The target is the phosphocarrier protein HPr from a Chloroflexota bacterium, a small relay protein of the bacterial sugar phosphotransferase system.

Target sequence: MASIDLTVRNPSGLHARPAARFVQAAGRFSSKITVENLDREGSPSIDAKSILLVMTIGVGKGDRIRITALGDDAEPALEALREAVESGLGEPVGT

The site centres on a largely hydrophobic helical patch made of I51, L52, L53, M55 and T56. A loop bearing P44, I46, D47, K49 and S50 leads into it, and V23 and Q24 sit on a neighbouring helix. The binder is a nanobody, numbered sequentially along its chain and not by an antibody scheme.

Starting nanobody: QVQLQESGGGLVQAGGSLRLSCAASGNIRRIGNMGWYRQAPGKEREFVASISRDGDTLYADSVKGRFTISRDNAKNTVYLQMNSLKPEDTAVYYCAVDARLESDPSLLYLYWGQGTQVTVSS

Co-folded model of the target and the binder:
């Protein structure tokens, strides 16, 4: 089991198209992947491979998230998700 | 390419019960998570409940203990049993599903039903 903490910096956070891009990236891997919003009290850890569930944790610009992966490809999965989030999930991020 | 057929809404007195159903059909390779959202007039759409293919459930705090979600994977159908209904449960209830299509199984899509009105009178 491995995890990373990231700050989401794109304007829409994990909503709309960015949410779908995040879920698509997570879906490339066989590991079980969950995400939680560290800046929302009581946030559940939810299936990162579900657009329905990713929307429930209310991740906006500036929120910190924890991504957890369990499986044989957990480390490359986390690296791919770090890269996707840090690149802005298809939206511009500040420099 | 996916149709969601919702049923079971209506008018009920406080303390009453309703059971919502939502059946998914179409060119579906695989249904993932299924669930329900609701929207009251003048408010944002809010999460109610979800269930995974393996039966793992998640509920909003406002409905825990009163609502039960279940699914029939053979029929691609999700159900919401709503007990002990309160006037604040009044909303349009939307079925939502994650699905992969036969035509492009590499992509996951989110589908919504048209909504069914639930009205709880005091």
């Amino acid at each position: 089991m491995a995890s990373i903490d990231l700050t989401v910096r794109n304007p829409s956070g994990l909503h709309a198209r960015p949410a779908a891009r995040f879920v698509q990236a997570a879906g490339r891997f066989s590991s079980k992947i969950t995400v939680e919003n560290l800046d929302r009290e009581g946030s559940p850890s939810i299936d990162a491979k579900s657009i329905l569930l990713v929307m429930t944790i209310g991740v906006g610009k500036g929120d910190r998230i924890r991504i957890t992966a369990l499986g044989d490809d957990a480390e490359p999965a986390l690296e791919a998700l770090r890269e996707a989030v840090e690149s802005g999930l298809g939206e511009p991020v500040g420099t | 390419q996916v149709q969601l057929q919702e049923s079971g809404g209506g008018l009920v007195q406080a303390g009453g019960s309703l059971r919502l159903s939502c059946a998914a059909s179409g060119n579906i390779r695989r249904i993932g998570n299924m669930g329900w959202y609701r929207q009251a007039p003048g408010k944002e759409r809010e999460f109610v409940a979800s269930i995974s293919r393996d039966g793992d459930t998640l509920y909003a705090d406002s409905v825990k203990g009163r609502f039960t979600i279940s699914r029939d994977n053979a029929k691609n159908t999700v159900y919401l049993q709503m007990n002990s209904l309160k006037p604040e449960d009044t909303a349009v209830y939307y079925c939502a599903v994650d699905a992969r299509l036969e035509s492009d199984p590499s992509l996951l899509y989110l589908y919504w039903g048209q909504g069914t009105q639930v009205t709880v009178s005091s």

Plausible as they may look, all the structures and binding effects here are computed, and none is measured.

At the outset, D98 in the binder's CDR3 hydrogen-bonds to target S50 and to the backbone of I51 and L52, while N33 in CDR1 also bonds to that serine. Binder A96, L108, L110 and W112 cover target I51, L52 and M55. Binder Y37 bonds to the L52 backbone, F47 meets target T56, and L58 meets target P44. This design is the first template, the best so far against which each candidate is judged.

The first candidate, S50D+L58E+A96P, is predicted to weaken binding greatly. In the template, the binder's own S50 in CDR2 grazes target L52 and L53, L58 rests on P44, and A96 on L52. The candidate yields no reliable pose, but placing acids beside greasy surface and a proline in a strand could each be costly.

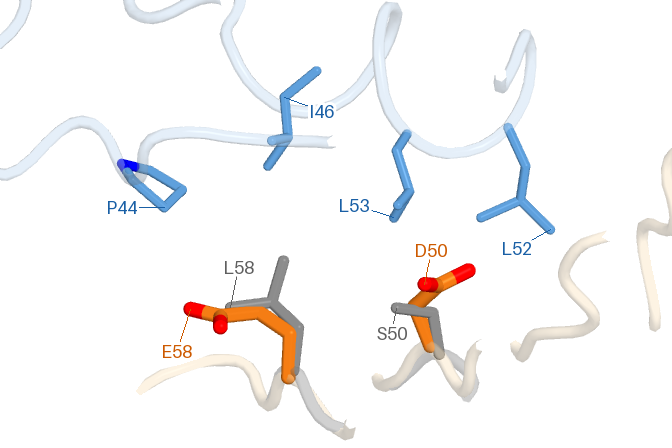
Binder L58E and S50D laid onto the template's pose near target P44, I46, L52 and L53, with old side chains gray, new ones orange and target residues blue. In every panel, a dashed line is a polar contact in that particular model; the text goes by what most predictions agree on, which may be fewer bonds.

G32R+A96L gives a predicted loss. Binder G32 in CDR1 has no lasting contact to give up, and A96 lies against target L52. Both side chains grow, but without a trustworthy pose I cannot say which is responsible.

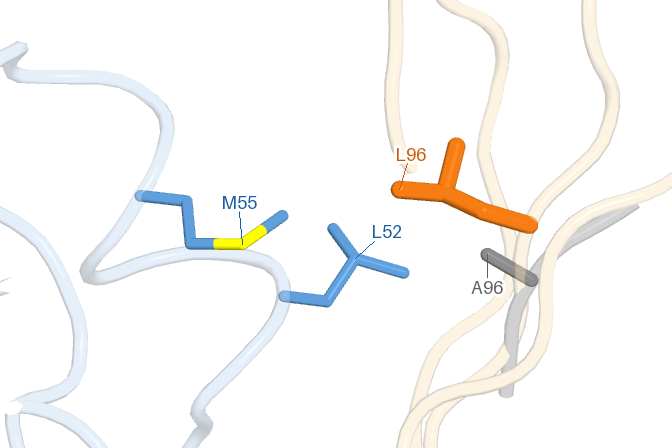
Binder A96L beside target L52 and M55.

With M34L+L58F, the modelled interface deteriorates sharply. Binder M34 only brushes target L52, and L58 covers P44. No dependable complex emerges. Position 34 usually faces the nanobody's core, so the damage could be partly internal.

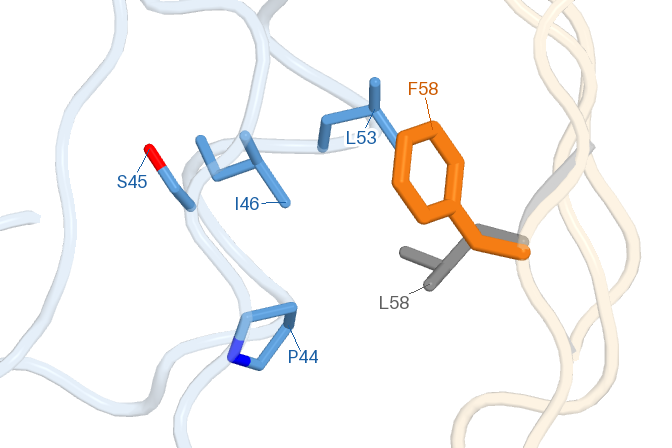
Binder L58F laid onto the template's pose near target P44, S45, I46 and L53.

M34W+D98K+S106Q is expected to hurt badly. Binder M34 is marginal to the interface and S106 lies outside it, but D98 accepts hydrogen bonds at the start of the target helix, where backbone NH groups are exposed. Lysine cannot do that. This is a likely cause, though the pose is too uncertain to confirm it.

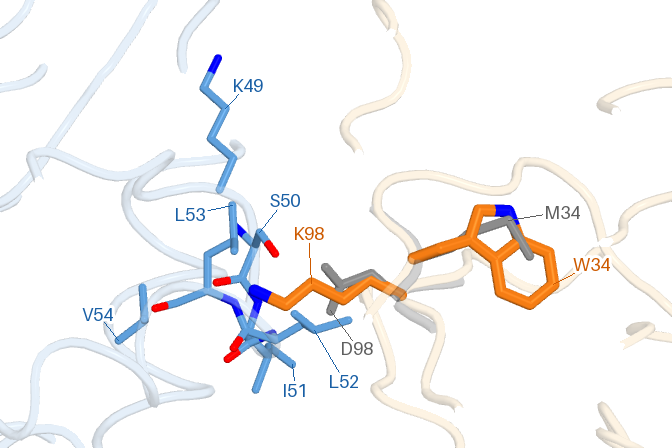
Binder D98K and M34W laid onto the template's pose beside target residues K49 to V54.

N33T+A96L is predicted to strengthen binding. Binder N33 touched target S50 and L53; threonine gives up the bond to the serine and lies against L52 and L53. L96 keeps the alanine's contact with L52, while binder Y37 loses its hold on that residue. More nonpolar cover for the target's leucines may outweigh the lost bonds, although neither mutation is tested alone. This becomes the template.

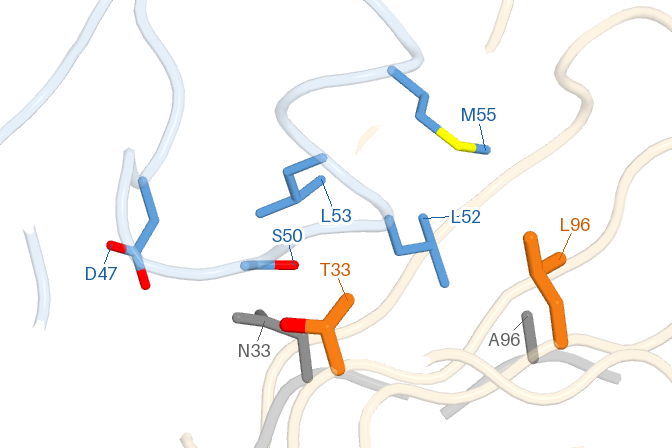
Binder N33T and A96L with target D47, S50, L52, L53 and M55.

For L107E+L108Q, the result is a predicted loss. In CDR3, E107 turns a glancing contact with target Q24 into a hydrogen bond, and Q108 trades the leucine's contact with I51 for a bond to the K49 backbone. The new bonds apparently do not repay the loss of hydrophobic contact.

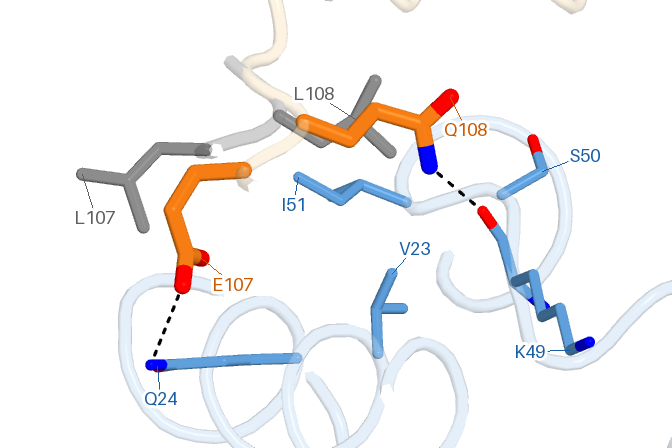
Binder L108Q and L107E with target V23, Q24, K49, S50 and I51.

G32R+L108Q is also expected to hurt. Where glycine offered nothing, binder R32 forms a salt bridge with target D47 and lies along K49 and S50. Binder T33 gains a bond to that serine, and D98 touches I51. Q108 again leaves I51 for the K49 backbone, which may be the cost, since the other changes look favourable.

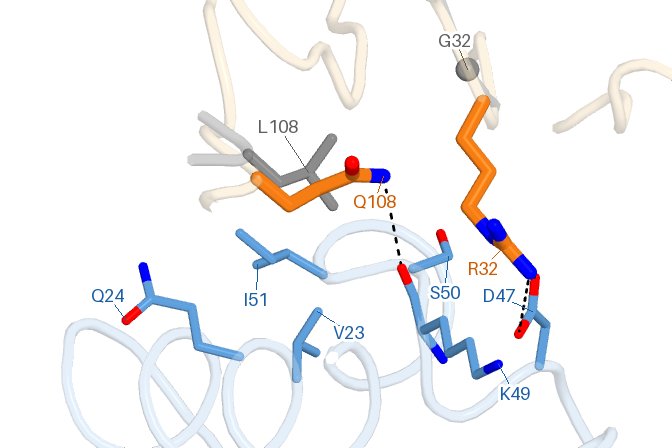
Binder L108Q and G32R with target V23, Q24, D47, K49, S50 and I51.

A large predicted loss follows G35L+S50G+L108F. In the template, binder G35 and S50 both skim target L52, and L108 sits against I51. The larger side chains might crowd the patch, but no credible pose is available to show it.

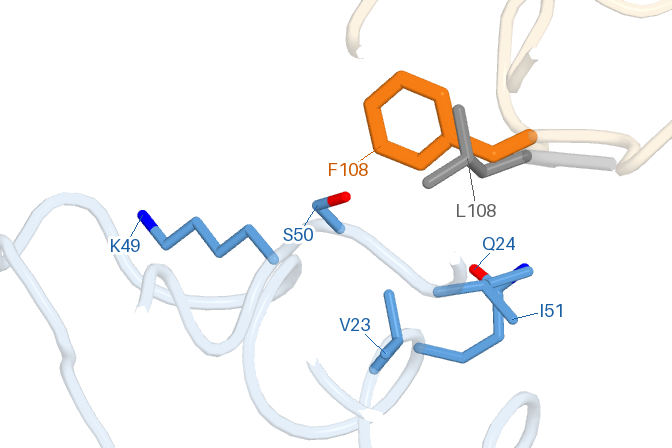
Binder L108F laid onto the template's pose near target V23, Q24, K49, S50 and I51.

L108E+L110I is predicted to weaken binding severely. Both binder leucines touch target I51, and L110 also reaches L52 and M55. The complex cannot be placed with confidence; a charge and an altered branch point may both disturb this close hydrophobic fit.

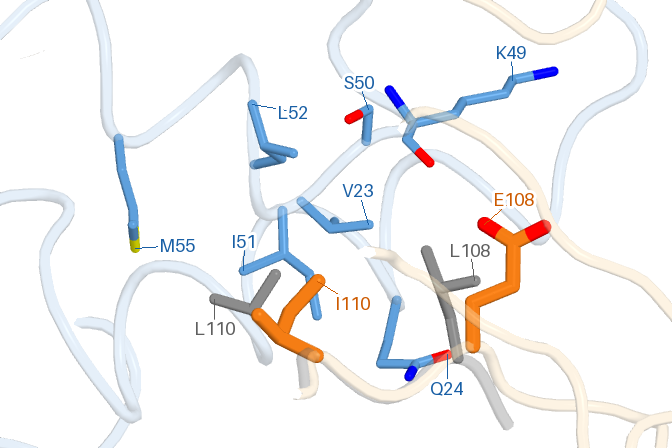
Binder L110I and L108E laid onto the template's pose near target V23, Q24, K49, S50, I51, L52 and M55.

The modelled interface deteriorates with T33G+L58F. Binder F58 extends the leucine's contact with target P44 to I46, L53 and T56, and the binder's S50 now touches L52 and bonds to T56. However, G33 lacks the threonine's grip on L52 and L53, and binder L110 slips off L52. Gains at the rim seem not to offset losses at the centre.

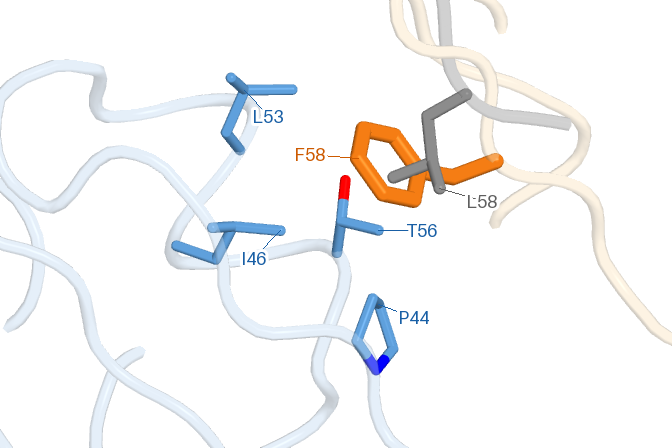
Binder L58F with target P44, I46, L53 and T56.

D98K+Y109L brings a steep predicted loss. Binder K98 keeps none of the aspartate's bonds. The nanobody adopts another pose, in which position 109, formerly just grazing target I51, meets E75 and L78. This fits the idea that D98 fixes the orientation.

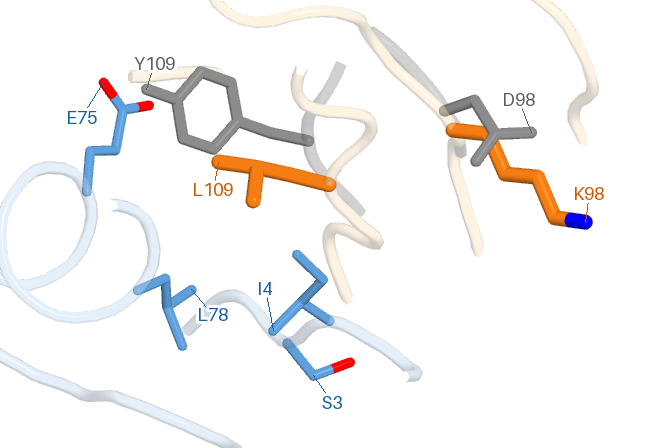
Binder D98K and Y109L near target S3, I4, E75 and L78, with the old binder laid onto the new pose.

G32R+S50A+R100Y is expected to help. Binder R32 again fills the space glycine left, pairing with target D47 and lying along K49 and S50, and now also bonds to the K49 backbone. Binder T33 bonds to target S50, and L58 reaches T56. A50 remains as peripheral as the serine was, and position 100 makes no persistent contact before or after. Arginine is the visible contributor, but it appeared in losing candidates too, so its partners may matter. All three mutations enter the template.

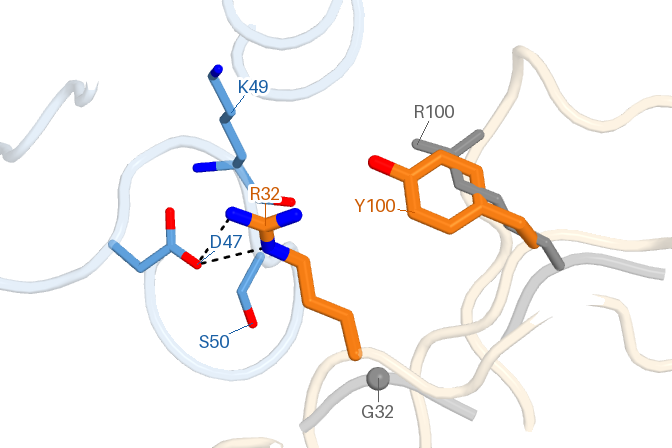
Binder G32R and R100Y with target D47, K49 and S50.

R32D+L96M+Y109F is predicted to weaken binding markedly. Binder D32 loses all the arginine's contacts and brings a like charge near target D47, the likeliest problem. M96 still touches target L52, and F109 stays marginal at I51. Binder L58 also lets go of P44 and T56, and new contacts from D98 to I51 and from the L108 backbone to Q24 do not compensate.

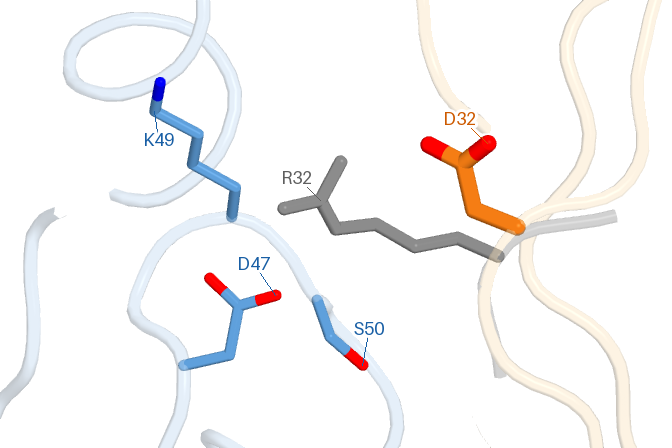
Binder R32D with target D47, K49 and S50.

With D98N+Y109E comes a large predicted loss. Asparagine keeps the shape of binder D98 but lacks the charge suited to the start of a helix, and glutamate replaces a tyrosine at the edge of target I51. No reliable pose results, and the two effects cannot be separated.

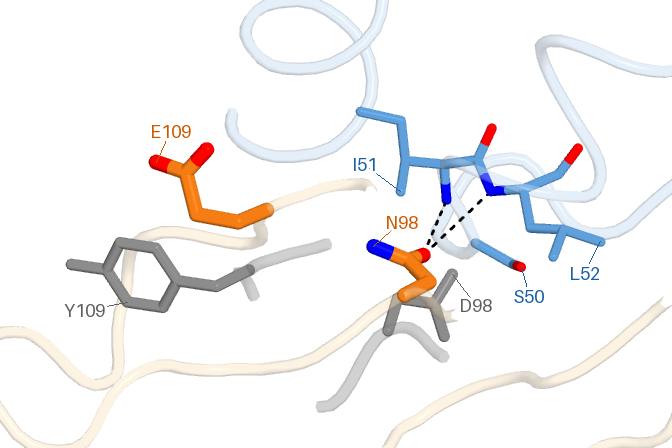
Binder D98N and Y109E with target S50, I51 and L52.

R32S+L58R is expected to hurt. Binder S32 makes none of the arginine's contacts with target D47, K49 and S50, while R58 exchanges nonpolar contact with P44 and T56 for a hydrogen bond to T56. Binder D98 again picks up I51, and the L108 backbone Q24. Either mutation could explain the decline.

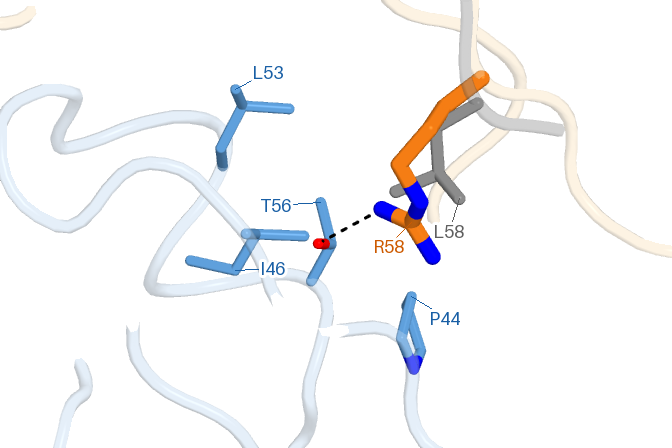
Binder L58R with target P44, I46, L53 and T56.

Under D98Y+L110G, the modelled interface deteriorates drastically. The pose shifts: binder Y98 abandons the aspartate's bonds, bonding instead to the target A16 backbone and touching A16, A19, A20, I51 and M55. G110 loses the leucine's hold on I51, L52 and M55, and merely skims A16 and R17. Removing polar and hydrophobic anchors together probably dislodges the nanobody.

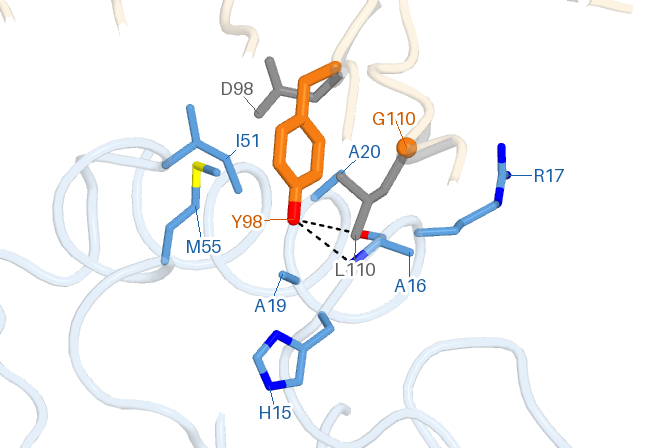
Binder D98Y and L110G near target H15, A16, R17, A19, A20, I51 and M55, with the old binder laid onto the new pose.

R29Y+L108Q gives a predicted gain. Binder position 29 has no stable target contact with either side chain, and L58 loses T56. This time Q108 preserves the leucine's contact with target I51 while bonding to the backbone of both K49 and I51. Keeping that contact may distinguish it from the earlier glutamines, though an indirect effect of Y29 is possible. Both mutations are kept.

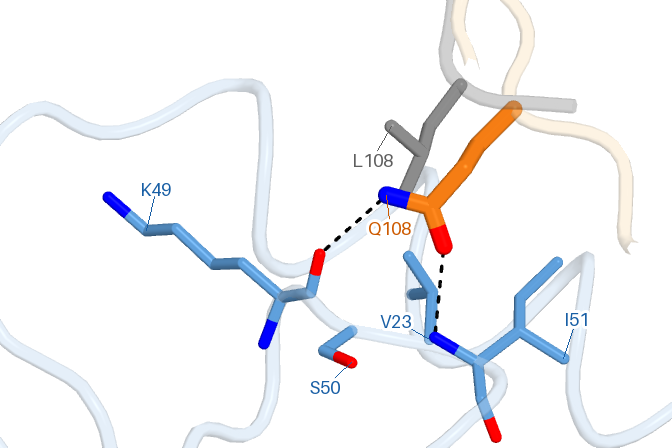
Binder L108Q with target V23, K49, S50 and I51.

That candidate is the best overall. It carries R29Y+G32R+N33T+S50A+A96L+R100Y+L108Q, has a confidently modelled interface, and is predicted to bind far more strongly than the start.

Final nanobody: QVQLQESGGGLVQAGGSLRLSCAASGNIYRIRTMGWYRQAPGKEREFVAAISRDGDTLYADSVKGRFTISRDNAKNTVYLQMNSLKPEDTAVYYCLVDAYLESDPSLQYLYWGQGTQVTVSS

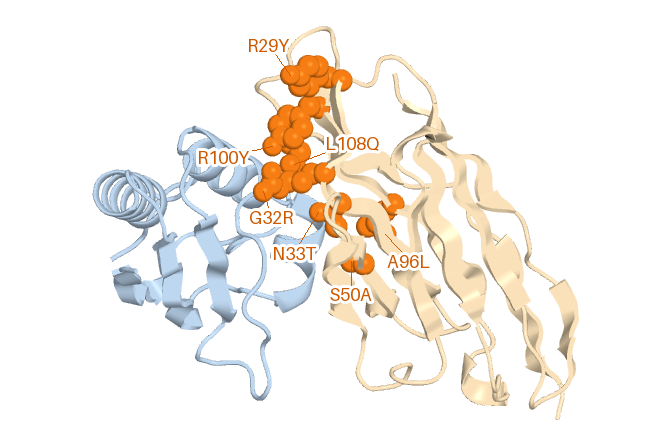
The whole final complex, with the target pale blue, the binder pale orange and side chains that differ from the start as orange spheres.

For this target, the predictions favor a nonpolar cover over the helix, edged with well-placed polar groups. Binder T33, L96 and L110 cover target I51, L52, L53 and M55, with Y37 and W112 on M55, F47 on T56, L58 on P44 and L107 against Q24. Aspartate at binder position 98 suits target S50 and the exposed helix backbone, and arginine at 32 complements target D47. Glutamine at 108 is favored only where it keeps touching I51.

The predictions argue against replacing D98 or L110, removing the side chain at 33, putting an acid at 32, or placing charges at 58 and 108. Since every candidate combines mutations, these preferences remain inferences, and a mutation that accompanies a predicted loss in one setting can belong to a gain in another.